Q: The target is the CcgAII protein from Enterobacterales, or possibly one domain of it: MCEYHDYEIINKYRNIFSELSKTEQSRCGCVYEMYQRNLSTAIDGYLSELTQEDKRKVIQLARAEFDYISPEEITEAIRQNQEDGYCSHGLDPNCCPLGCGDI

The starting binder is a nanobody, numbered sequentially along its chain: QVQLVETGGGSVQAGDSLTLSCAASERVLSKLNIGWYRQVPGKEREPVAALSSTGHFRNYADSVEGRFTISRDNAKNTMYLRMSSLKPEDTAVYYCAAYYPDPRRPRKDYWGQGTQVTVSS

Predicted starting complex, target first:
Amino acid sequence: MCEYHDYEIINKYRNIFSELSKTEQSRCGCVYEMYQRNLSTAIDGYLSELTQEDKRKVIQLARAEFDYISPEEITEAIRQNQEDGYCSHGLDPNCCPLGCGDI
Amino acid sequence: QVQLVETGGGSVQAGDSLTLSCAASERVLSKLNIGWYRQVPGKEREPVAALSSTGHFRNYADSVEGRFTISRDNAKNTMYLRMSSLKPEDTAVYYCAAYYPDPRRPRKDYWGQGTQVTVSS
Repeated sequence: MCEYHDYEIINKYRNIFSELSKTEQSRCGCVYEMYQRNLSTAIDGYLSELTQEDKRKVIQLARAEFDYISPEEITEAIRQNQEDGYCSHGLDPNCCPLGCGDI
Repeated sequence: QVQLVETGGGSVQAGDSLTLSCAASERVLSKLNIGWYRQVPGKEREPVAALSSTGHFRNYADSVEGRFTISRDNAKNTMYLRMSSLKPEDTAVYYCAAYYPDPRRPRKDYWGQGTQVTVSS
């Protein structure tokens, strides 16, 4: 398949996702998990417009450069945090005043 | 498994600059989300700065925005907090922290022991 097409589509979506990232950073303070979930949800909106082949490539970009996680992975991460005894909020280490990493 | 060690704390005067360093025991810093936190006695530990493993999330507490810069040097396996225009209210114990953002790993947060920063009027 044409490498030039791949190059163009990756550059297009890198630019789009960079702007989405900038927007979500302004909303999330130092709370990475909020940033990650919000950005991933916004990215999902763009994935729905792509062919299956282009979608696969754009997902690789999103995972490599934008910490993308799928809706299914978000659900599993929340369940796994609870199961493994991490903070009930699934947020950064300061979400609990007693230092959740100490327990 | 990852151990973090802060250095660079000390006493300075208002308006001065100071750079904190945090060295990791393993060559994995490029894979970690990193951050700096601070704690004043009698108050809760608060986030100061955060930087994601990809570098696309870089943010600061409002009180330090424009004055502090978080960075990472993967070759030296060290993260930094450059603090400029220091104020007495920046006086605190500063902690570096890190964790793997990979959802396939159980989340585990690694913390340094803390380093004191004191800013005199």

Where does it sit?

A: Its CDR2 loop lies against target Gln25, Cys30, Tyr32 and Tyr35, with acidic Glu65 and Asp67 nearby, while CDR3 reaches target Glu33 and Tyr86. All structures and binding outcomes here are computed, not measured. Each variant is compared with the reference, the best design so far.

Q: What about N33H/S52T/D109S? Binder Asn33 and Ser52 rest against target Tyr32, while binder Asp109 has no consistent partner.

A: Predicted affinity falls sharply, and no reliable pose emerges. Larger side chains may crowd target Tyr32, but the changes are not separated.

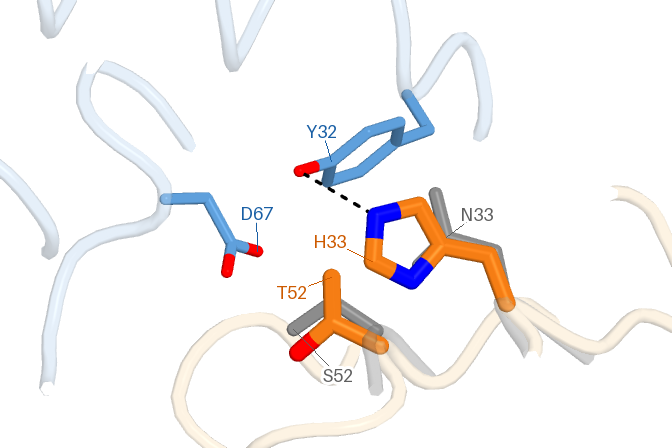
N33H and S52T beside target Tyr32 and Asp67, with old side chains gray, new ones orange and target residues blue. Throughout, dashed lines are the polar contacts of just the one model drawn; the text counts only contacts that most of the models share.

Q: And S53M/T54D/R107K? Binder Ser53 is free, Thr54 grazes target Asp67, and Arg107 pairs with target Glu33 while touching target Tyr86.

A: This ranks far lower and cannot be placed with confidence. The new aspartate may repel target Asp67, and lysine may replace arginine poorly.

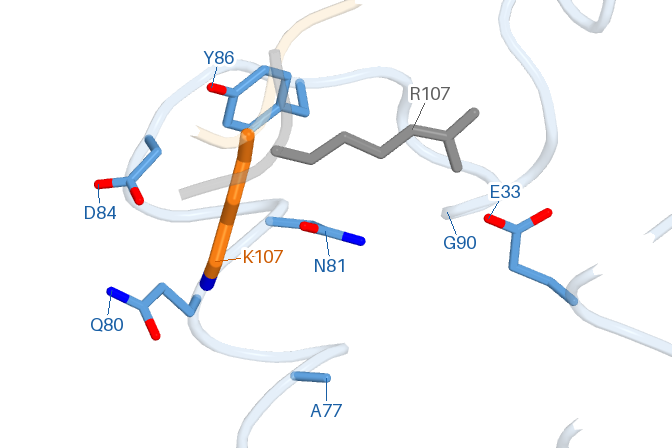
R107K, overlaid on the reference pose, near target Glu33 and Tyr86.

Q: What does T54S/F57W/P106R do? Binder Thr54 brushes target Asp67, Phe57 meets target Gln25, Cys30, Tyr32 and Tyr35, and Pro106 touches target Tyr86.

A: It is predicted to improve binding and becomes the reference. Ser54 hydrogen-bonds to target Asp67, Trp57 extends its packing to target Val31, and Arg106 forms a salt bridge with target Asp84. Any of these could contribute.

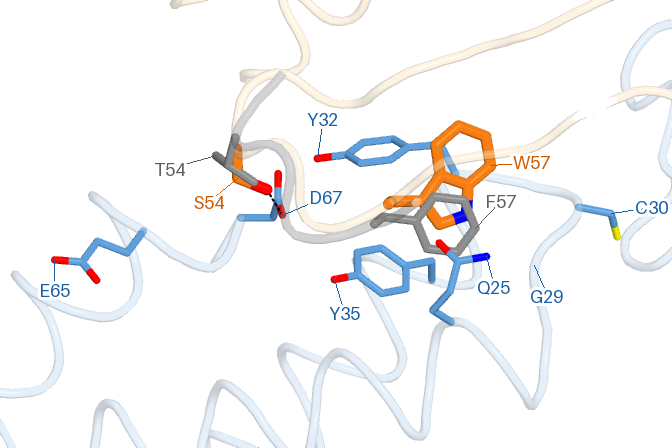
F57W and T54S with target Tyr32, Tyr35 and Asp67.

Q: How about P103N/R106D/D109P? Binder Pro103 lies against target Ile69 and Ala77, Arg106 pairs with target Asp84, and Asp109 is unengaged.

A: The variant is predicted to bind more weakly. Asn103 retains only target Ala77, and neither Asp106 nor Pro109 finds a partner. Lost packing and an added acid near an acidic surface are plausible causes.

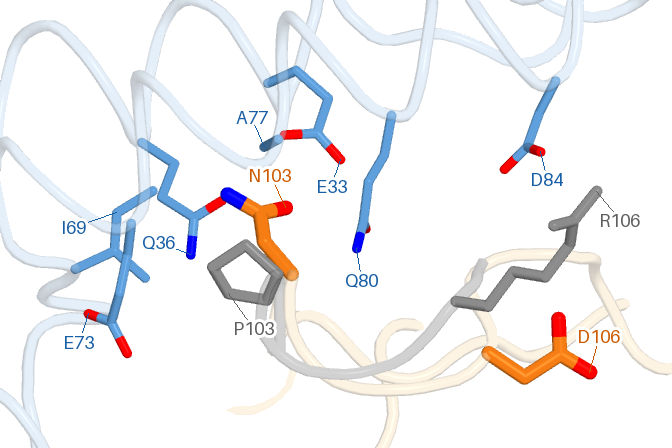
P103N and R106D with target Ile69, Ala77 and Asp84.

Q: And H56R/W57F/R104L? Binder His56 touches target Ser21, Phe66 and the Glu65 backbone. Trp57 covers the patch around target Tyr32, and Arg104 pairs with target Glu73, close to target Arg63.

A: It ranks lower. Arg56 gains a salt bridge to target Glu65, but Leu104 hardly reaches target Glu73, and Phe57 covers the same residues with a smaller ring. The losses seem to outweigh the gain.

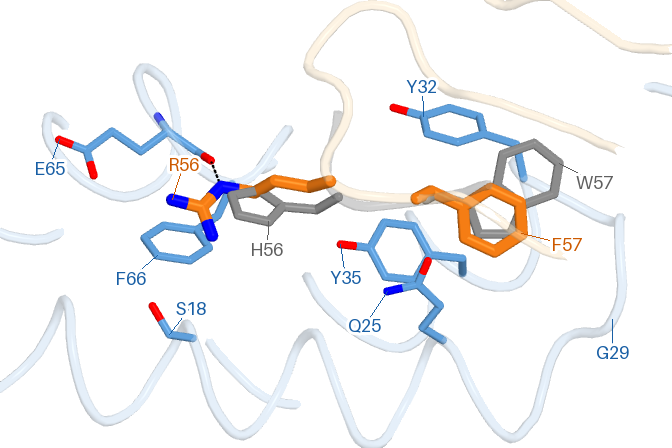
W57F and H56R with target Tyr32, Tyr35, Glu65 and Phe66.

Q: What of W57F/P103Q/R107Y? Besides the tryptophan, it replaces the proline against target Ile69 and Ala77 and the arginine paired with target Glu33.

A: It is predicted to weaken binding greatly, and the binder shifts. Gln103 hydrogen-bonds to target Gln36, but Tyr107 only skims target Asp84. Both the lost salt bridge and the smaller ring at 57 may matter.

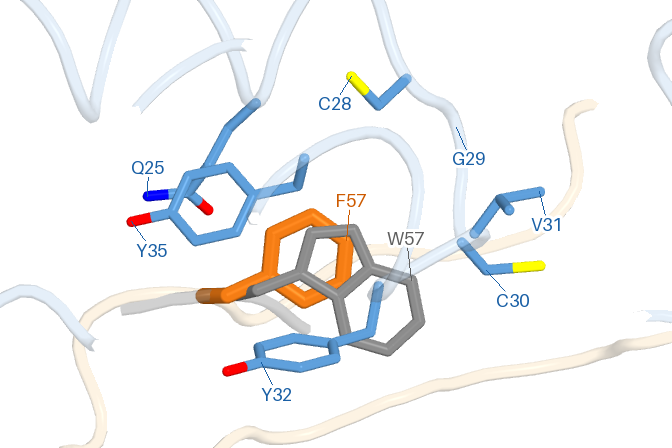
W57F among target Gln25, Cys30, Val31 and Tyr32.

Q: What does W57F do alone, at the patch around target Tyr32?

A: Predicted affinity drops steeply. Phe57 loses target Val31, and neighboring contacts rearrange, suggesting that tryptophan's broader ring fills this patch better. The milder loss with H56R/W57F/R104L hints that its other changes partly compensate.

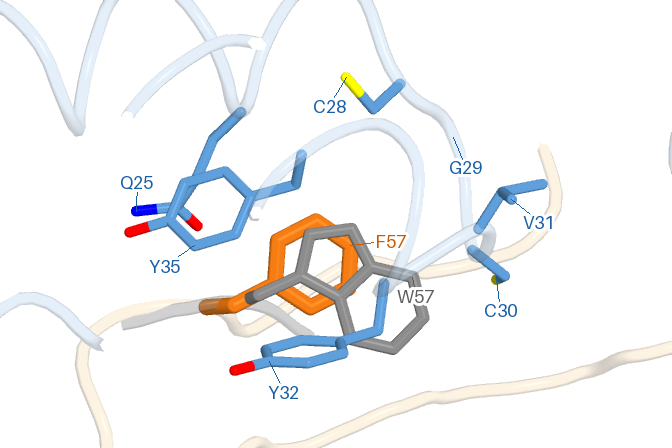
W57F with target Val31, Tyr32 and Tyr35.

Q: And N33M/R58Q/R107N? Binder Asn33 touches target Tyr32, the Arg58 backbone bonds to target Gln25, and Arg107 pairs with target Glu33.

A: That ranks far lower, with a displaced pose. Met33 and Gln58 preserve the old contacts, whereas Asn107 holds nothing, making the missing salt bridge the likeliest cause.

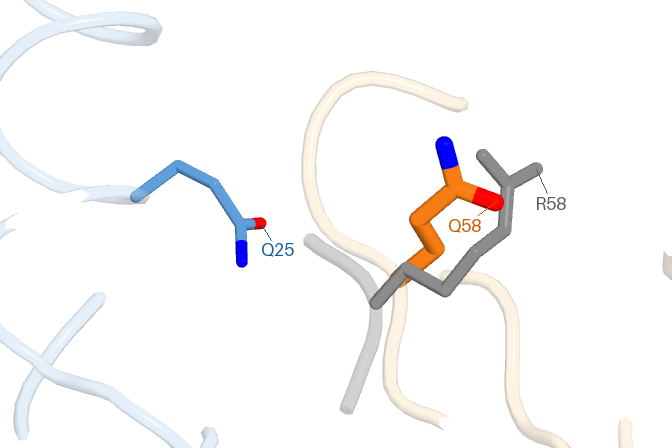
R58Q beside target Gln25.

Q: What about S52Y, at the serine against target Tyr32?

A: It is predicted to impair binding severely, leaving no dependable pose. There is probably too little room for an aromatic ring.

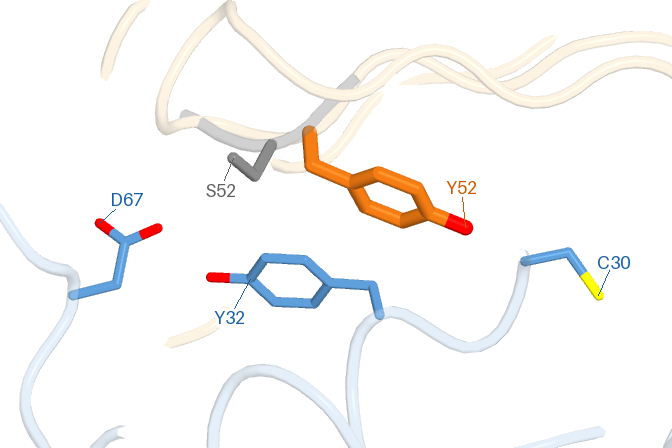
S52Y with target Cys30, Tyr32 and Asp67.

Q: And S53Y, at the serine that now just reaches target Asp67?

A: Predicted affinity rises, making this the reference. Tyr53 lies against target Asp67 and hydrogen-bonds to the target backbone at Arg63 and Asp67. Its long, rigid side chain apparently spans a gap that serine cannot.

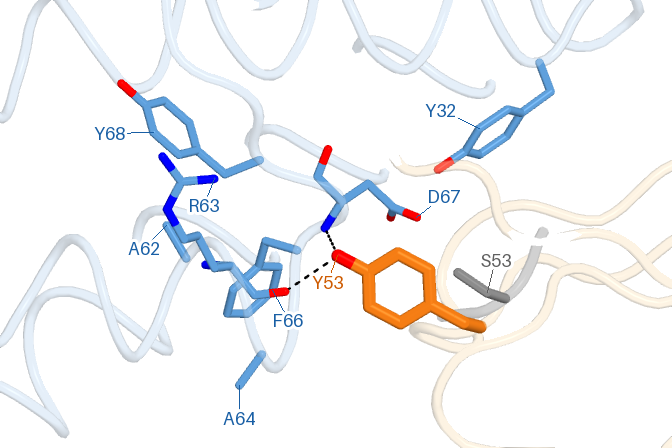
S53Y with target Arg63, Phe66 and Asp67.

Q: How does R58T/Y99R/R106P fare? Binder Arg58 bonds through its backbone to target Gln25, Tyr99 grazes target Tyr32 and Glu33, and Arg106 pairs with target Asp84.

A: It is predicted to bind more tightly, and all three changes carry forward. Thr58 keeps the backbone bond, while Arg99 and Pro106 have no steady partners. However, binder Arg104 gains target Ala77, and binder Arg105 gains target Gln80 and a salt bridge to target Glu83. The benefit may therefore be indirect, through a better seated CDR3.

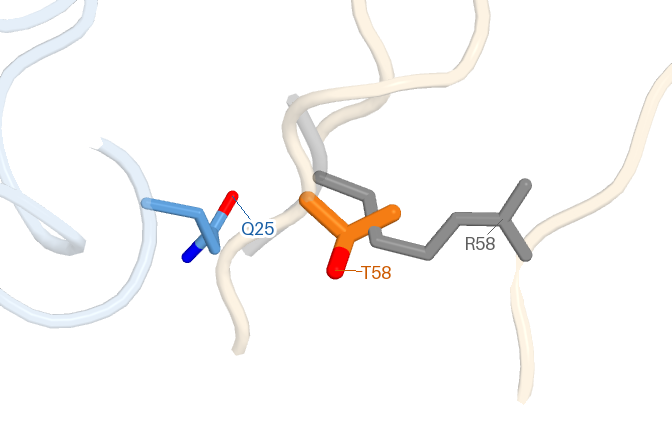
R58T beside target Gln25.

Q: What about Y53R/R99S/P103K? Binder Tyr53 holds target Arg63 and Asp67, Arg99 is free, and Pro103 meets target Ile69 and Ala77.

A: This ranks lower. Arg53 forms a salt bridge with target Asp67 and bonds to the target Ala64 backbone, but binder Ser54 loses its hydrogen bond, and Lys103 keeps only target Ile69. Charge pairing apparently fails to make up for the disturbed fit.

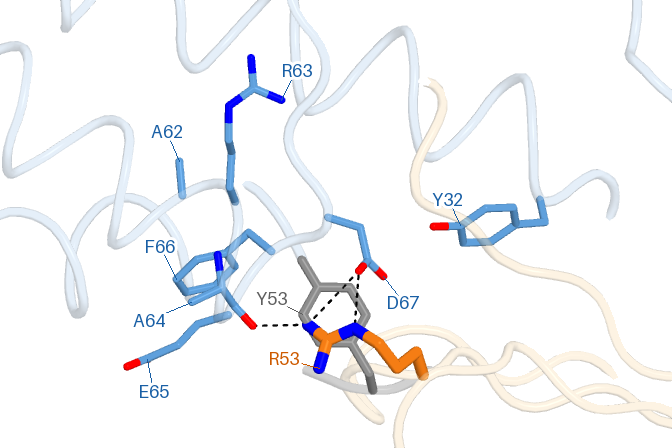
Y53R with target Arg63, Ala64 and Asp67.

Q: And Y53S/T58I/R99Y? It replaces the same tyrosine and free arginine, plus the threonine bonded to target Gln25.

A: Binding is predicted to weaken greatly, and the pose moves. Ile58 retains the backbone bond, but Ser53 and Tyr99 make only glancing contacts. Losing Tyr53 probably matters, given its earlier benefit alone.

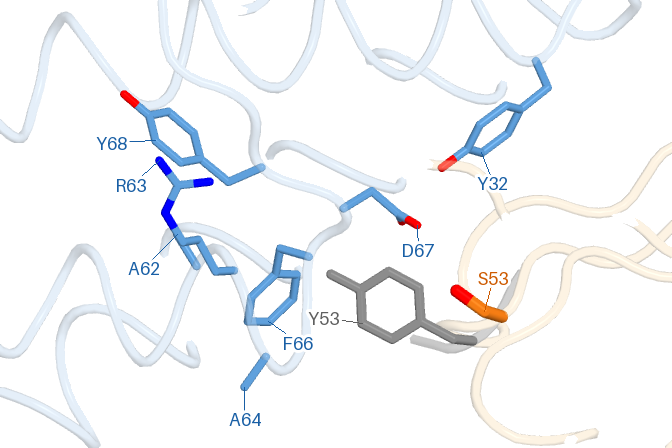
Y53S with target Arg63 and Asp67.

Q: What does Y53D/N59R/R104P do? Binder Tyr53 lies on target Asp67, Asn59 on target Cys30, and Arg104 on target Glu73, Glu76 and Ala77.

A: It ranks far lower, with no trustworthy pose. Asp53 could repel target Asp67, while Pro104 removes a positive charge and may distort the loop.

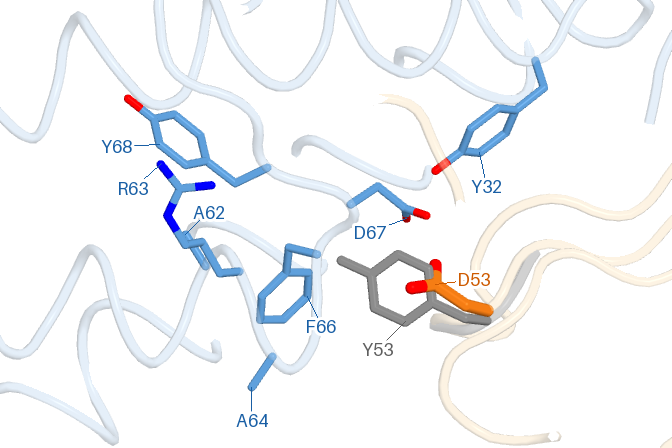
Y53D, overlaid on the reference pose, near target Arg63 and Asp67.

Q: And S52F/W57S/N59Y? Binder Ser52 touches target Tyr32, Trp57 covers target Gly29, Val31, Tyr32 and Tyr35, and Asn59 meets target Cys30.

A: Predicted affinity falls heavily, and the binder's placement is uncertain. This fits the single changes that enlarge position 52 or shrink position 57, though Tyr59's share is unknown.

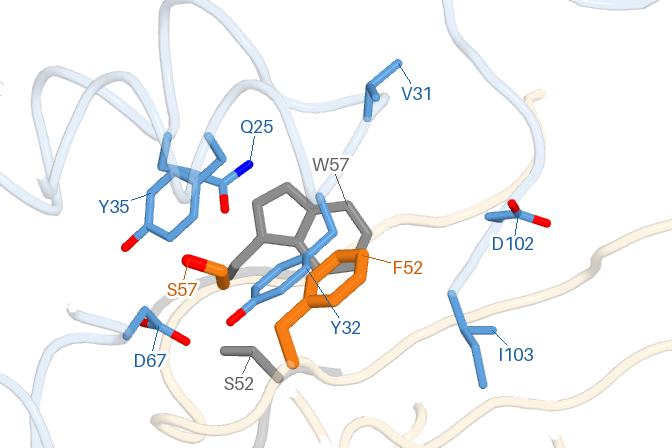
W57S and S52F, overlaid on the reference pose, near target Val31, Tyr32 and Tyr35.

Q: How about S52G/Y53K/N59Q, at residues resting on target Tyr32, Asp67 and Cys30 respectively?

A: It is predicted to impair binding strongly. Lys53 pairs with target Asp67 and Gln59 bonds to the target Gly29 backbone, but Gly52 scarcely reaches target Tyr32. The pose shifts and CDR3 loses contacts, perhaps because CDR2 no longer seats it as well.

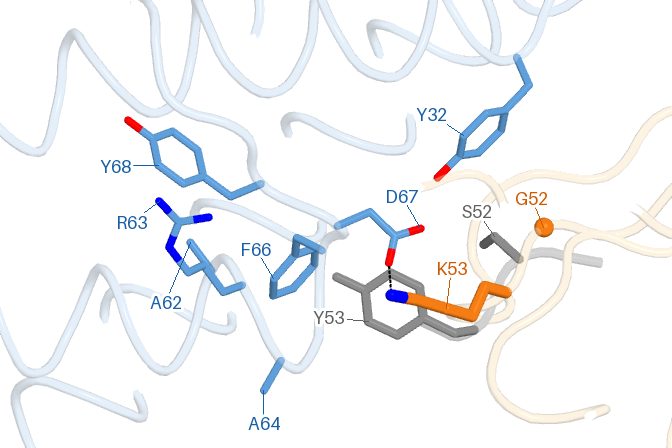
Y53K and S52G with target Tyr32, Arg63 and Asp67.

Q: What about A97M, at an alanine without lasting target contact?

A: Predicted binding is essentially unchanged, so the reference stays. Methionine finds no partner either.

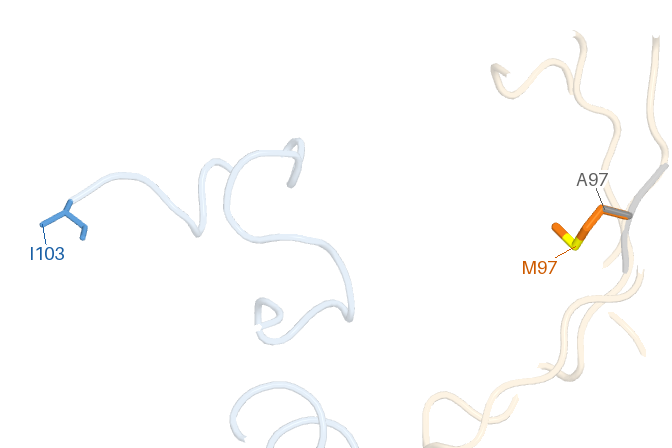
A97M with target Ile103.

Q: And G35I, at a glycine that also lacks a partner?

A: It ranks about level and is not kept. Ile35 touches target Ile103, while binder Arg105 trades its bridge to target Glu83 for a hydrogen bond to target Asn81, with no evident net benefit.

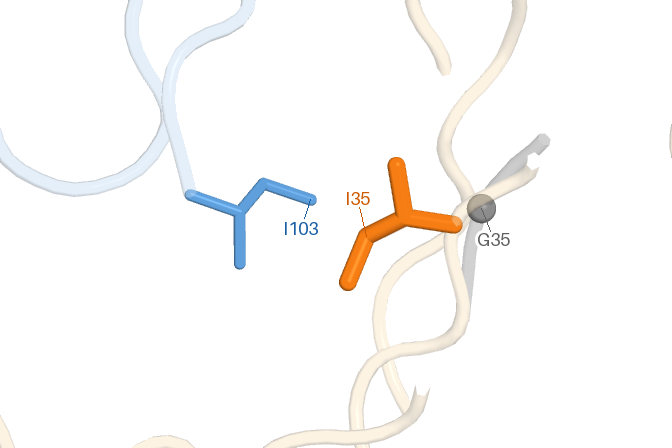
G35I with target Ile103.

Q: What of I34V, at an isoleucine with no stable target contact?

A: Predicted affinity holds steady, and the reference stands. Val34 remains unengaged, and binder Arg105 makes the same trade.

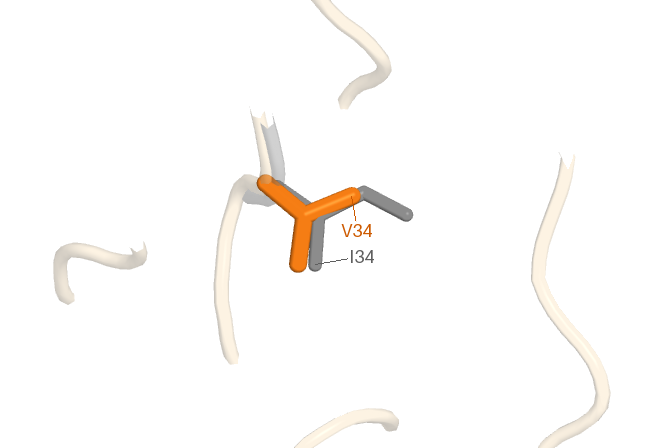
I34V, with no target residue close enough to draw.

Q: Which design ranks highest overall?

A: The one carrying S53Y/T54S/F57W/R58T/Y99R, with position 106 back to proline. It has a confidently modelled interface and is predicted to bind far more tightly than the start: QVQLVETGGGSVQAGDSLTLSCAASERVLSKLNIGWYRQVPGKEREPVAALSYSGHWTNYADSVEGRFTISRDNAKNTMYLRMSSLKPEDTAVYYCAARYPDPRRPRKDYWGQGTQVTVSS

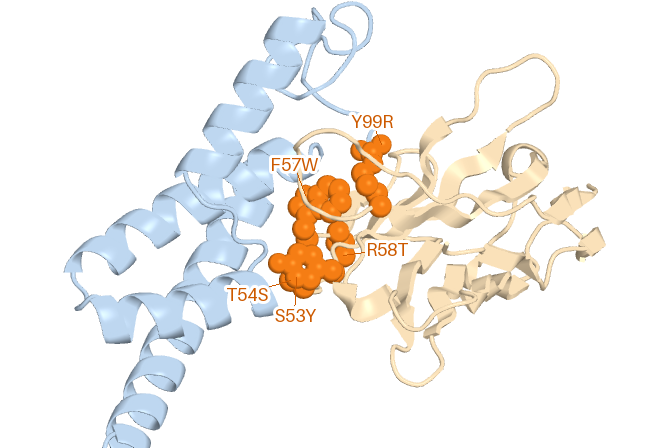
The final complex, with the target pale blue, the binder pale orange and side chains differing from the start as orange spheres.

Q: What does this target want from a binder?

A: The predictions favor a CDR2 with tryptophan at 57 over target Val31, Tyr32 and Tyr35, tyrosine at 53 reaching the target backbone at Arg63 and Asp67, and a small serine at 52. Single changes support each of these.

Less directly, they favor binder Ser54 beside target Asp67, Pro103 against target Ile69 and Ala77, and CDR3 arginines facing acids: Arg104 at target Glu73, Arg105 at target Glu83 and Asp84, and Arg107 at target Glu33. Binder position 58 bonds through its backbone and keeps that bond with varied side chains.

They disfavor bulk at 52 and a smaller residue at 57. Combined changes also argue against replacing Arg107, placing acids near target Asp67, or trading Tyr53 for a positive side chain merely to gain a salt bridge.